# Minibinder substitutions against a plant dUTPase

The target is deoxyuridine 5'-triphosphate nucleotidohydrolase (dUTPase) from a land plant.

Target sequence: MAQQEVANNSPEIKEPATKVPKLHQNDGVAEIISFFKVKKLSEKAVLPSRGSPLSAGYDLSSATETKVPARGKALIPTDLSIAVPEGTYARIAPRSGLAWKHSIDVGAGVIDADYRGPVGVILFNHSDVDFEVKEGDRIAQLIIEKIITPDVVEVEDVDATVRGSGGFGSTGV

Starting binder: MSEEEIEAEIEAAYEQHSEEWREMKAAFEAKHGLTDGDDPSDEEKREFMALVYRLQRKLERRIAAVRQ

All structures here are models, and every binding outcome is predicted from a modeled interface, not measured.

## S18N + K25A + Q56M

Q: Binder Ser18 hydrogen-bonds to target His126, Lys25 to target Trp100 and Ser103, and Gln56 to the target's Ile92 backbone. How does S18N + K25A + Q56M fare?

A: It is predicted to bind far worse than the starting design, with no reliable placement on the target. Lost hydrogen bonds may contribute, but no substitution can be singled out.

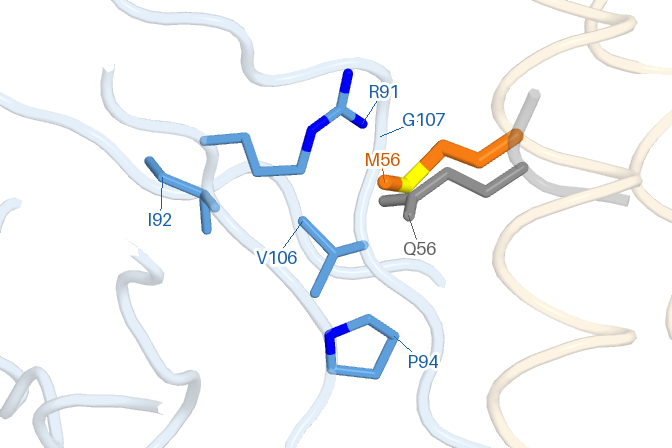
Q56M near target Ile92, Pro94 and Val106, with the old side chain gray, the new one orange and target residues blue. Each close-up shows one of several predicted models, with close polar atoms joined by dashes; only those that persist from model to model count as bonds in the text.

## Y53H

Q: Binder Tyr53, in the second helix, rests against target Ala93 and Pro94. What does Y53H do?

A: Predicted affinity is essentially unchanged. Histidine only grazes target Arg91 and Ala93. Binder Gln56 gains a hydrogen bond to Arg91, while binder Asp39 loses its salt bridge to target Lys101. Tyrosine's packing seems dispensable.

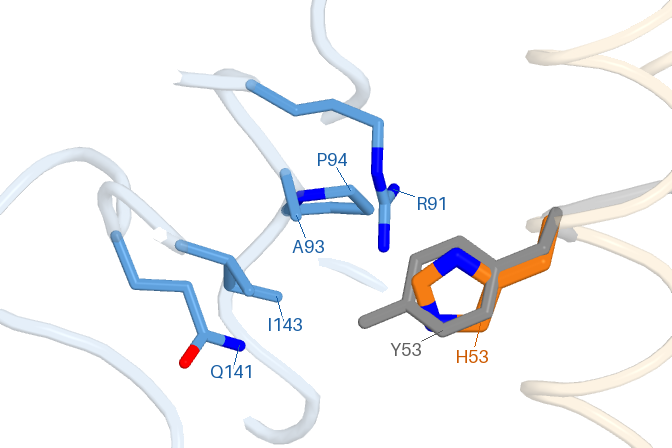
Y53H beside target Arg91, Ala93 and Pro94.

## W21H + R22W + V52H

Q: Binder Trp21 lies against target Ala99, Ser103, Asp105 and His126, hydrogen-bonding to Asp105. Binder Arg22 meets target Arg71, and Val52 brushes target Pro94 and Asp105. What follows from W21H + R22W + V52H?

A: The mutant scores far below the starting design, and its binding mode is uncertain. Shrinking the well-connected tryptophan is a plausible cause, though the other substitutions could matter too.

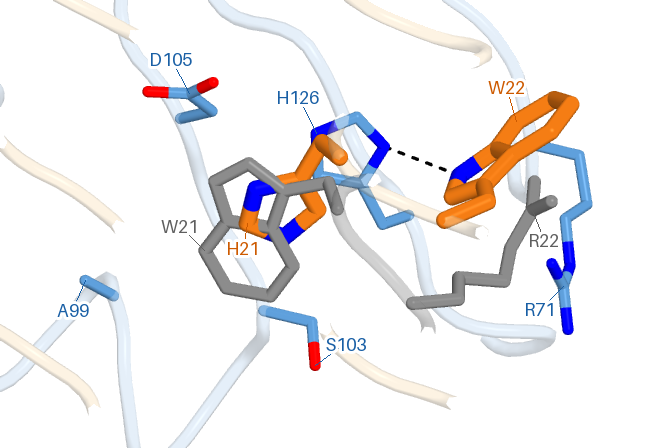
W21H + R22W with target Arg71, Asp105 and His126.

## H17E

Q: In the first helix, binder His17 hydrogen-bonds to target Asp105. How does H17E compare?

A: Predicted affinity decreases. Glutamate places a negative charge beside Asp105, and binder Lys25, Glu29 and Asp38 lose contacts with target Trp100. Repulsion probably shifts the binder.

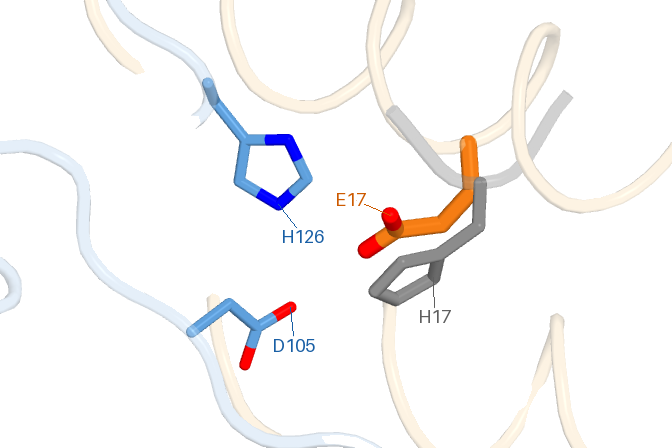
H17E near target Asp105 and His126.

## R22H

Q: Binder Arg22 leans on target Arg71, although both are positive. What happens with R22H?

A: It underperforms by a wide margin in silico. Histidine sits against target His126 and hydrogen-bonds to its backbone, while binder Lys25 loses its bond to target Ser103. Arginines can stack despite their charge, so the original contact may be worth more than the repulsion costs.

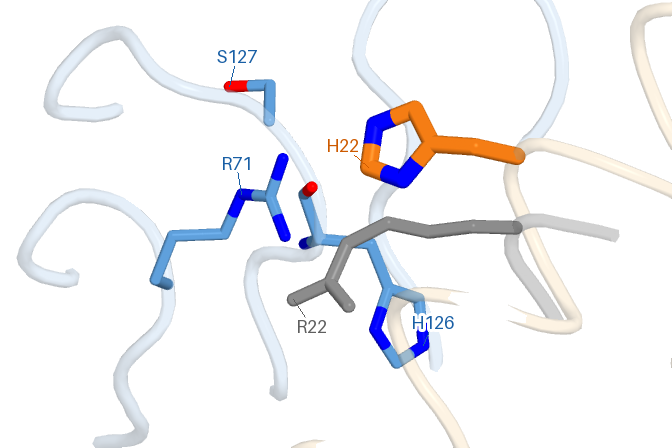
R22H with target Arg71, His126 and Ser127.

## A50G

Q: Binder Ala50, in the second helix, has no lasting contact with the target. Does A50G matter?

A: The mutant scores level with the starting design. Glycine makes no contact either, and its tendency to loosen helices has no evident effect.

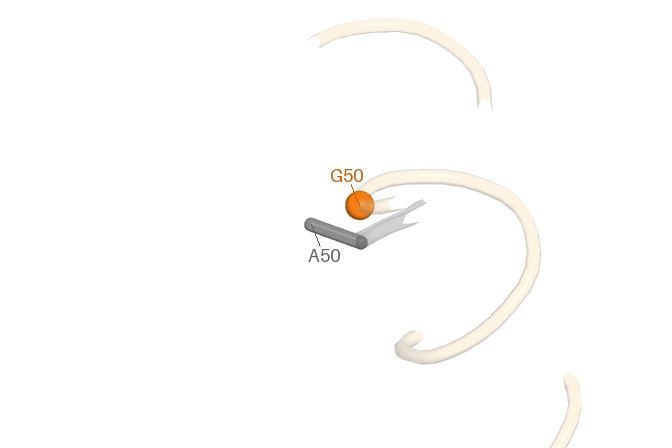
A50G, with no target residue close enough to draw.

## D36N + P40L + Y53D

Q: In the binder's loop, Asp36 grazes target Trp100 and Pro40 rests on it. Binder Tyr53 covers target Ala93 and Pro94. What does D36N + P40L + Y53D bring?

A: It is predicted to bind better and becomes the best design so far. Binder Asp53 forms a salt bridge with target Arg91, Leu40 lies on Trp100, and Asn36 lightly touches Trp100 and Lys101. Binder Lys45 also reaches target Ser96. Charge pairing or loop packing could each explain the gain.

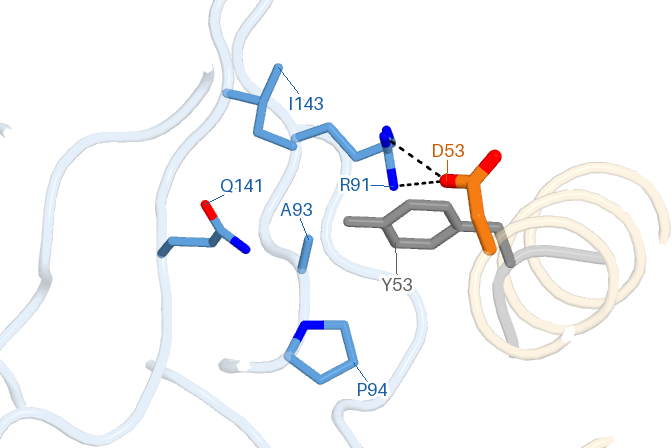
Y53D beside target Arg91, Ala93 and Pro94.

## K25R + E29V + G37A

Q: Binder Lys25 hydrogen-bonds to target Ser103 and the Trp100 backbone. Binder Glu29 lies against Trp100, while Gly37 makes no lasting contact. How does K25R + E29V + G37A do?

A: Predicted affinity falls sharply, and no dependable complex emerges. Arginine may not fit lysine's place, or alanine may strain the loop, but the effects cannot be separated.

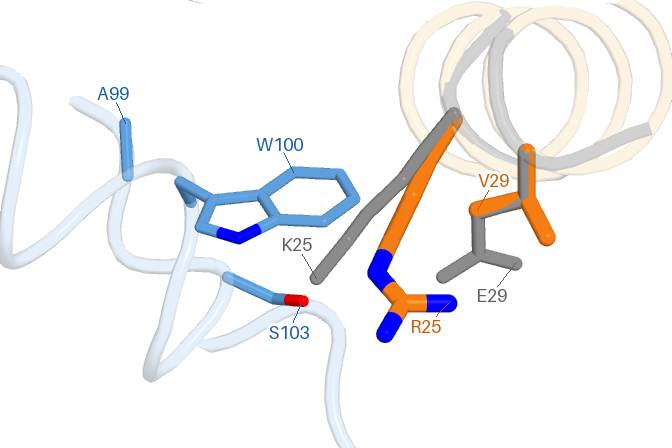
K25R + E29V, overlaid on the earlier design's pose, near target Ala99, Trp100 and Ser103.

## W21K

Q: Binder Trp21 spans target Ala99, Ser103, Asp105 and His126. What is the effect of W21K alone?

A: The mutant is predicted to bind far worse, and the model cannot place it with confidence. Lysine could in principle pair with Asp105, but this site apparently needs tryptophan's broad, rigid ring.

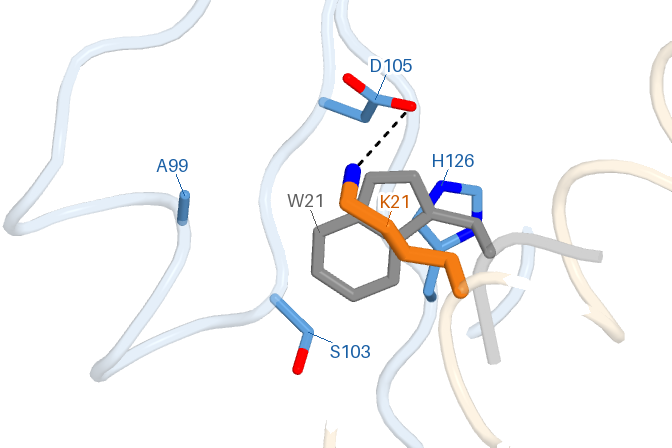
W21K among target Ala99, Ser103, Asp105 and His126.

## K45M

Q: Binder Lys45, early in the second helix, touches target Ser96. What does K45M change?

A: Predicted affinity increases, making this the best design so far. Methionine contacts both Ser96 and Trp100 of the target, and binder Tyr14 picks up packing against target Lys73. A flexible, uncharged side chain probably suits the nonpolar surface of Trp100 better.

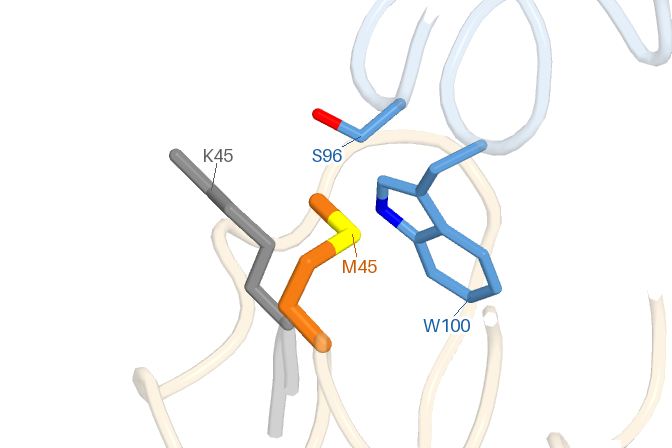
K45M with target Ser96 and Trp100.

## F28M + D38E + F48V

Q: Binder Phe28 and Phe48 press on target Trp100, and Phe48 also on Ala99. The binder's Asp38 backbone hydrogen-bonds to target Trp100 and Lys101. How does F28M + D38E + F48V fare?

A: It scores far below the best design so far. All the new residues still reach Trp100, but the Ala99 and Lys101 contacts disappear, as does binder Tyr14's packing on target Lys73. Losing the aromatic rings likely loosens the pocket around Trp100, though D38E may contribute.

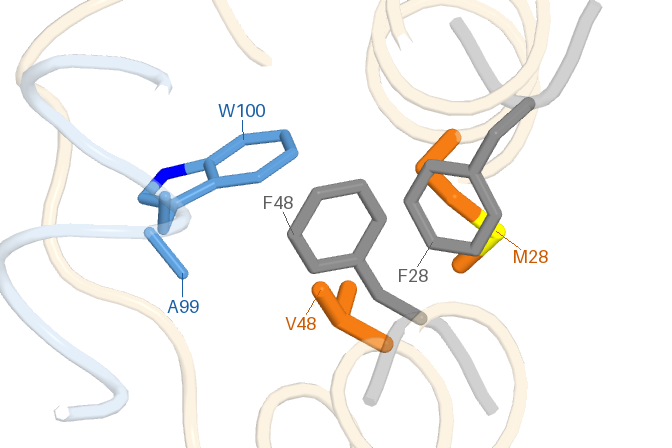
F28M + F48V beside target Ala99 and Trp100.

## E29K + D39Q + E60D

Q: Binder Glu29 touches target Trp100, and Asp39 pairs with target Lys101. Binder Glu60 contacts target Ala108 and hydrogen-bonds to the Gly109 backbone. What comes of E29K + D39Q + E60D?

A: The mutant underperforms badly in silico and finds no convincing position. Added positive charge near Lys101 or the shorter reach of binder Asp60 might be responsible.

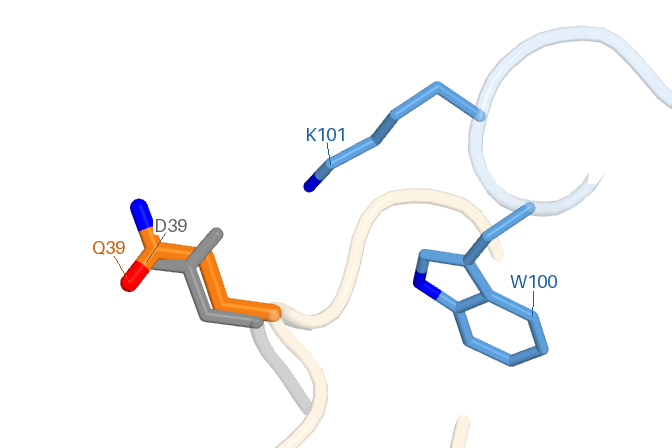
D39Q, overlaid on the earlier design's pose, near target Trp100 and Lys101.

## E29L + T35P + R57M

Q: Binder Glu29 rests on target Trp100, Thr35 skims it, and Arg57 lies against target Arg91. How does E29L + T35P + R57M compare?

A: It is predicted to bind worse. Binder Leu29 keeps the Trp100 contact, but Pro35 and Met57 make no lasting ones. Binder Leu34 leaves Trp100, and Trp21 loses its hydrogen bond to target Asp105. Proline may reshape the loop, though it is not tested alone.

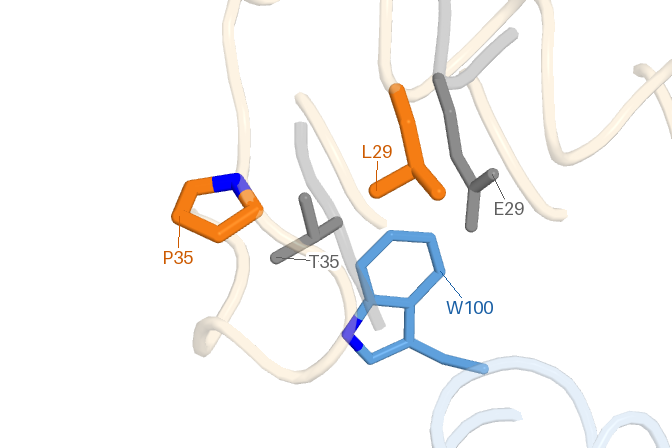
E29L + T35P around target Trp100.

## D53Y

Q: Binder Asp53 forms a salt bridge with target Arg91. What happens when D53Y restores the original tyrosine?

A: Predicted affinity holds about steady, so Asp53 stays. Tyrosine returns to target Ala93 and Pro94, apparently trading charge pairing for comparable packing. This suggests the earlier joint gain owes more to the loop substitutions.

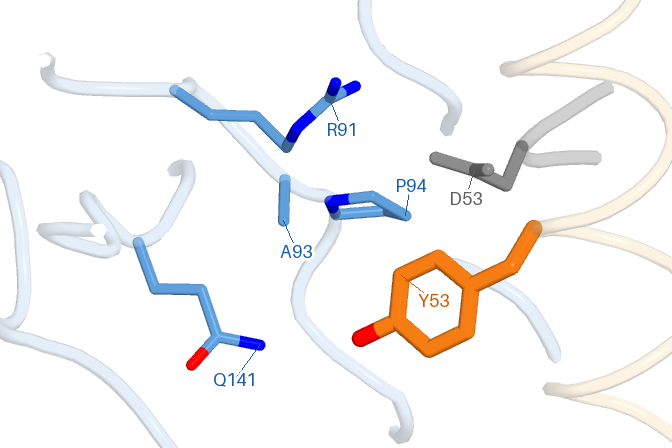
D53Y with target Arg91, Ala93 and Pro94.

## L40R

Q: Binder Leu40 lies on target Trp100. What does L40R do?

A: Predicted affinity decreases steeply. Arginine still touches Trp100, but binder Asp39 loses its salt bridge to target Lys101. Since Y53H loses that bridge at no evident cost, the likelier problem is positive charge in a nonpolar pocket near Lys101.

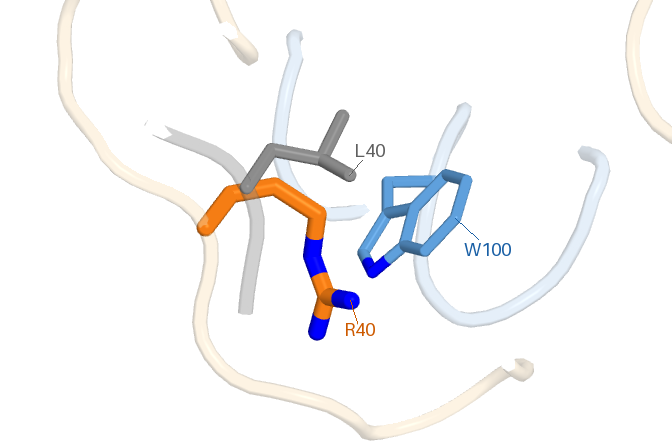
L40R against target Trp100.

## Y14E + S18A + D39E

Q: Binder Tyr14 rests on target Lys73 and Phe124, Ser18 hydrogen-bonds to target His126, and Asp39 pairs with target Lys101. How does Y14E + S18A + D39E perform?

A: It outperforms the best design so far in silico and replaces it. Binder Glu14 keeps the Phe124 contact and takes over the Lys73 salt bridge from binder Glu11. Ala18 only brushes His126, and Glu39 has no lasting contact. The new charge pair may help, as may alanine's preference for helices, but neither is isolated.

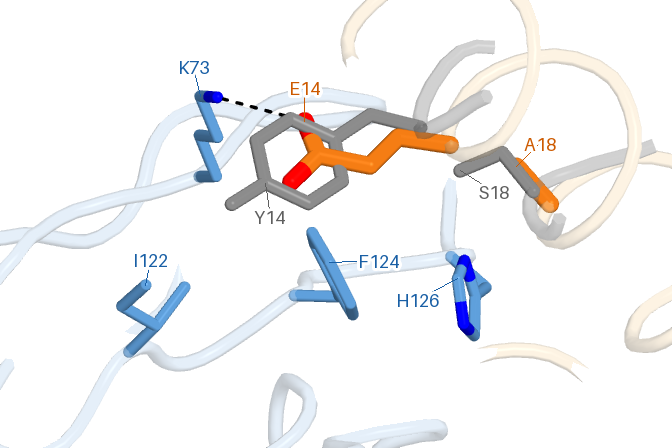
Y14E + S18A with target Lys73, Phe124 and His126.

## Q56D

Q: Binder Gln56 hydrogen-bonds to target Arg91 and the Ile92 backbone. What follows from Q56D?

A: The mutant is predicted to bind about as well and is not carried forward. Aspartate gives up those bonds and sits near the negative target Asp105. The contacts do not explain why this costs so little.

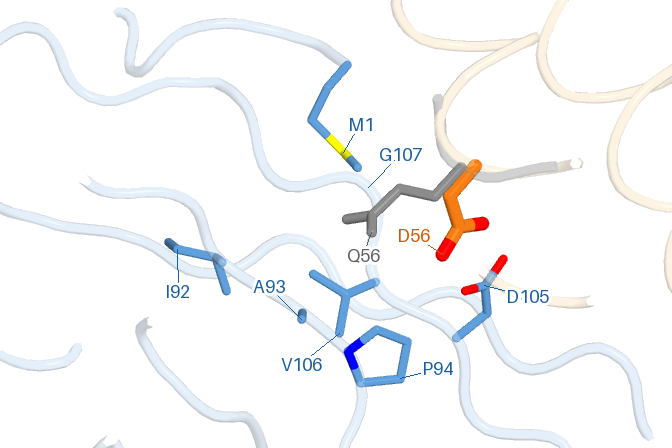
Q56D near target Ile92, Pro94 and Asp105.

## E29Q + N36S + Q56N

Q: Binder Glu29 touches target Trp100, Asn36 hydrogen-bonds to the target's Lys101 backbone, and Gln56 to target Arg91 and Ile92. What does E29Q + N36S + Q56N yield?

A: It scores on a par with the best design so far, which is kept. Binder Gln29 stays on Trp100, Ser36 loses contact, and Asn56 hydrogen-bonds to target Asp105 instead. These positions seem to tolerate modest polar changes.

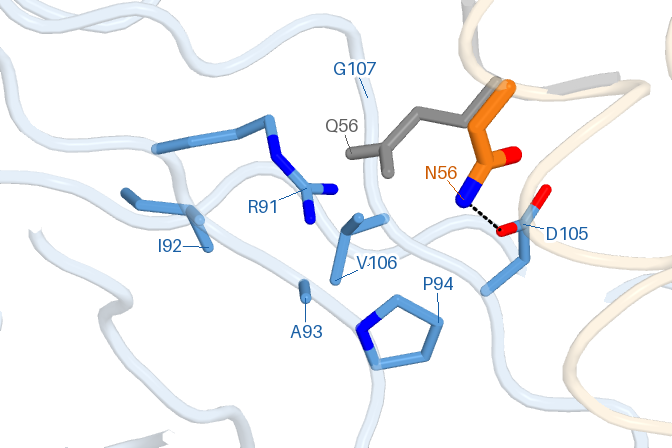
Q56N with target Arg91, Ile92 and Asp105.

## What this target wants from a binder

The best design overall carries Y14E + S18A + D36N + D39E + P40L + K45M + Y53D. It has a confidently modeled interface and is predicted to bind far better than the starting design.

Final binder: MSEEEIEAEIEAAEEQHAEEWREMKAAFEAKHGLTNGDELSDEEMREFMALVDRLQRKLERRIAAVRQ

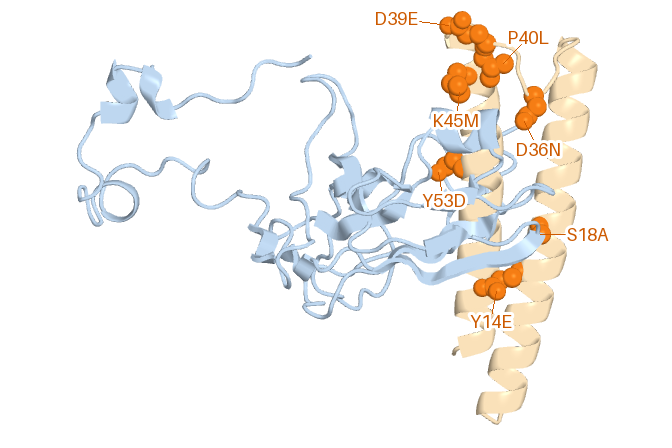
The final complex, with the target pale blue, the binder pale orange and side chains that differ from the start as orange spheres.

The predictions favor a largely nonpolar pocket around target Trp100, built from binder Phe28, Leu34, Leu40, Met45 and Phe48, with Lys25 hydrogen-bonding at its rim. They also favor binder Trp21 and His17 as hydrogen-bond partners for target Asp105, and binder Arg22 against target Arg71. Single substitutions support the choices at 17, 21, 22, 40 and 45. The evidence for the others, and for binder Glu14 opposite target Lys73, is less direct.

Binder position 53 accepts aspartate, tyrosine or histidine, and position 56 accepts several polar side chains. The predictions argue against acid at 17, histidine at 22, and positive charge at 21, 40 or 45, and more tentatively against removing the aromatic rings that flank target Trp100.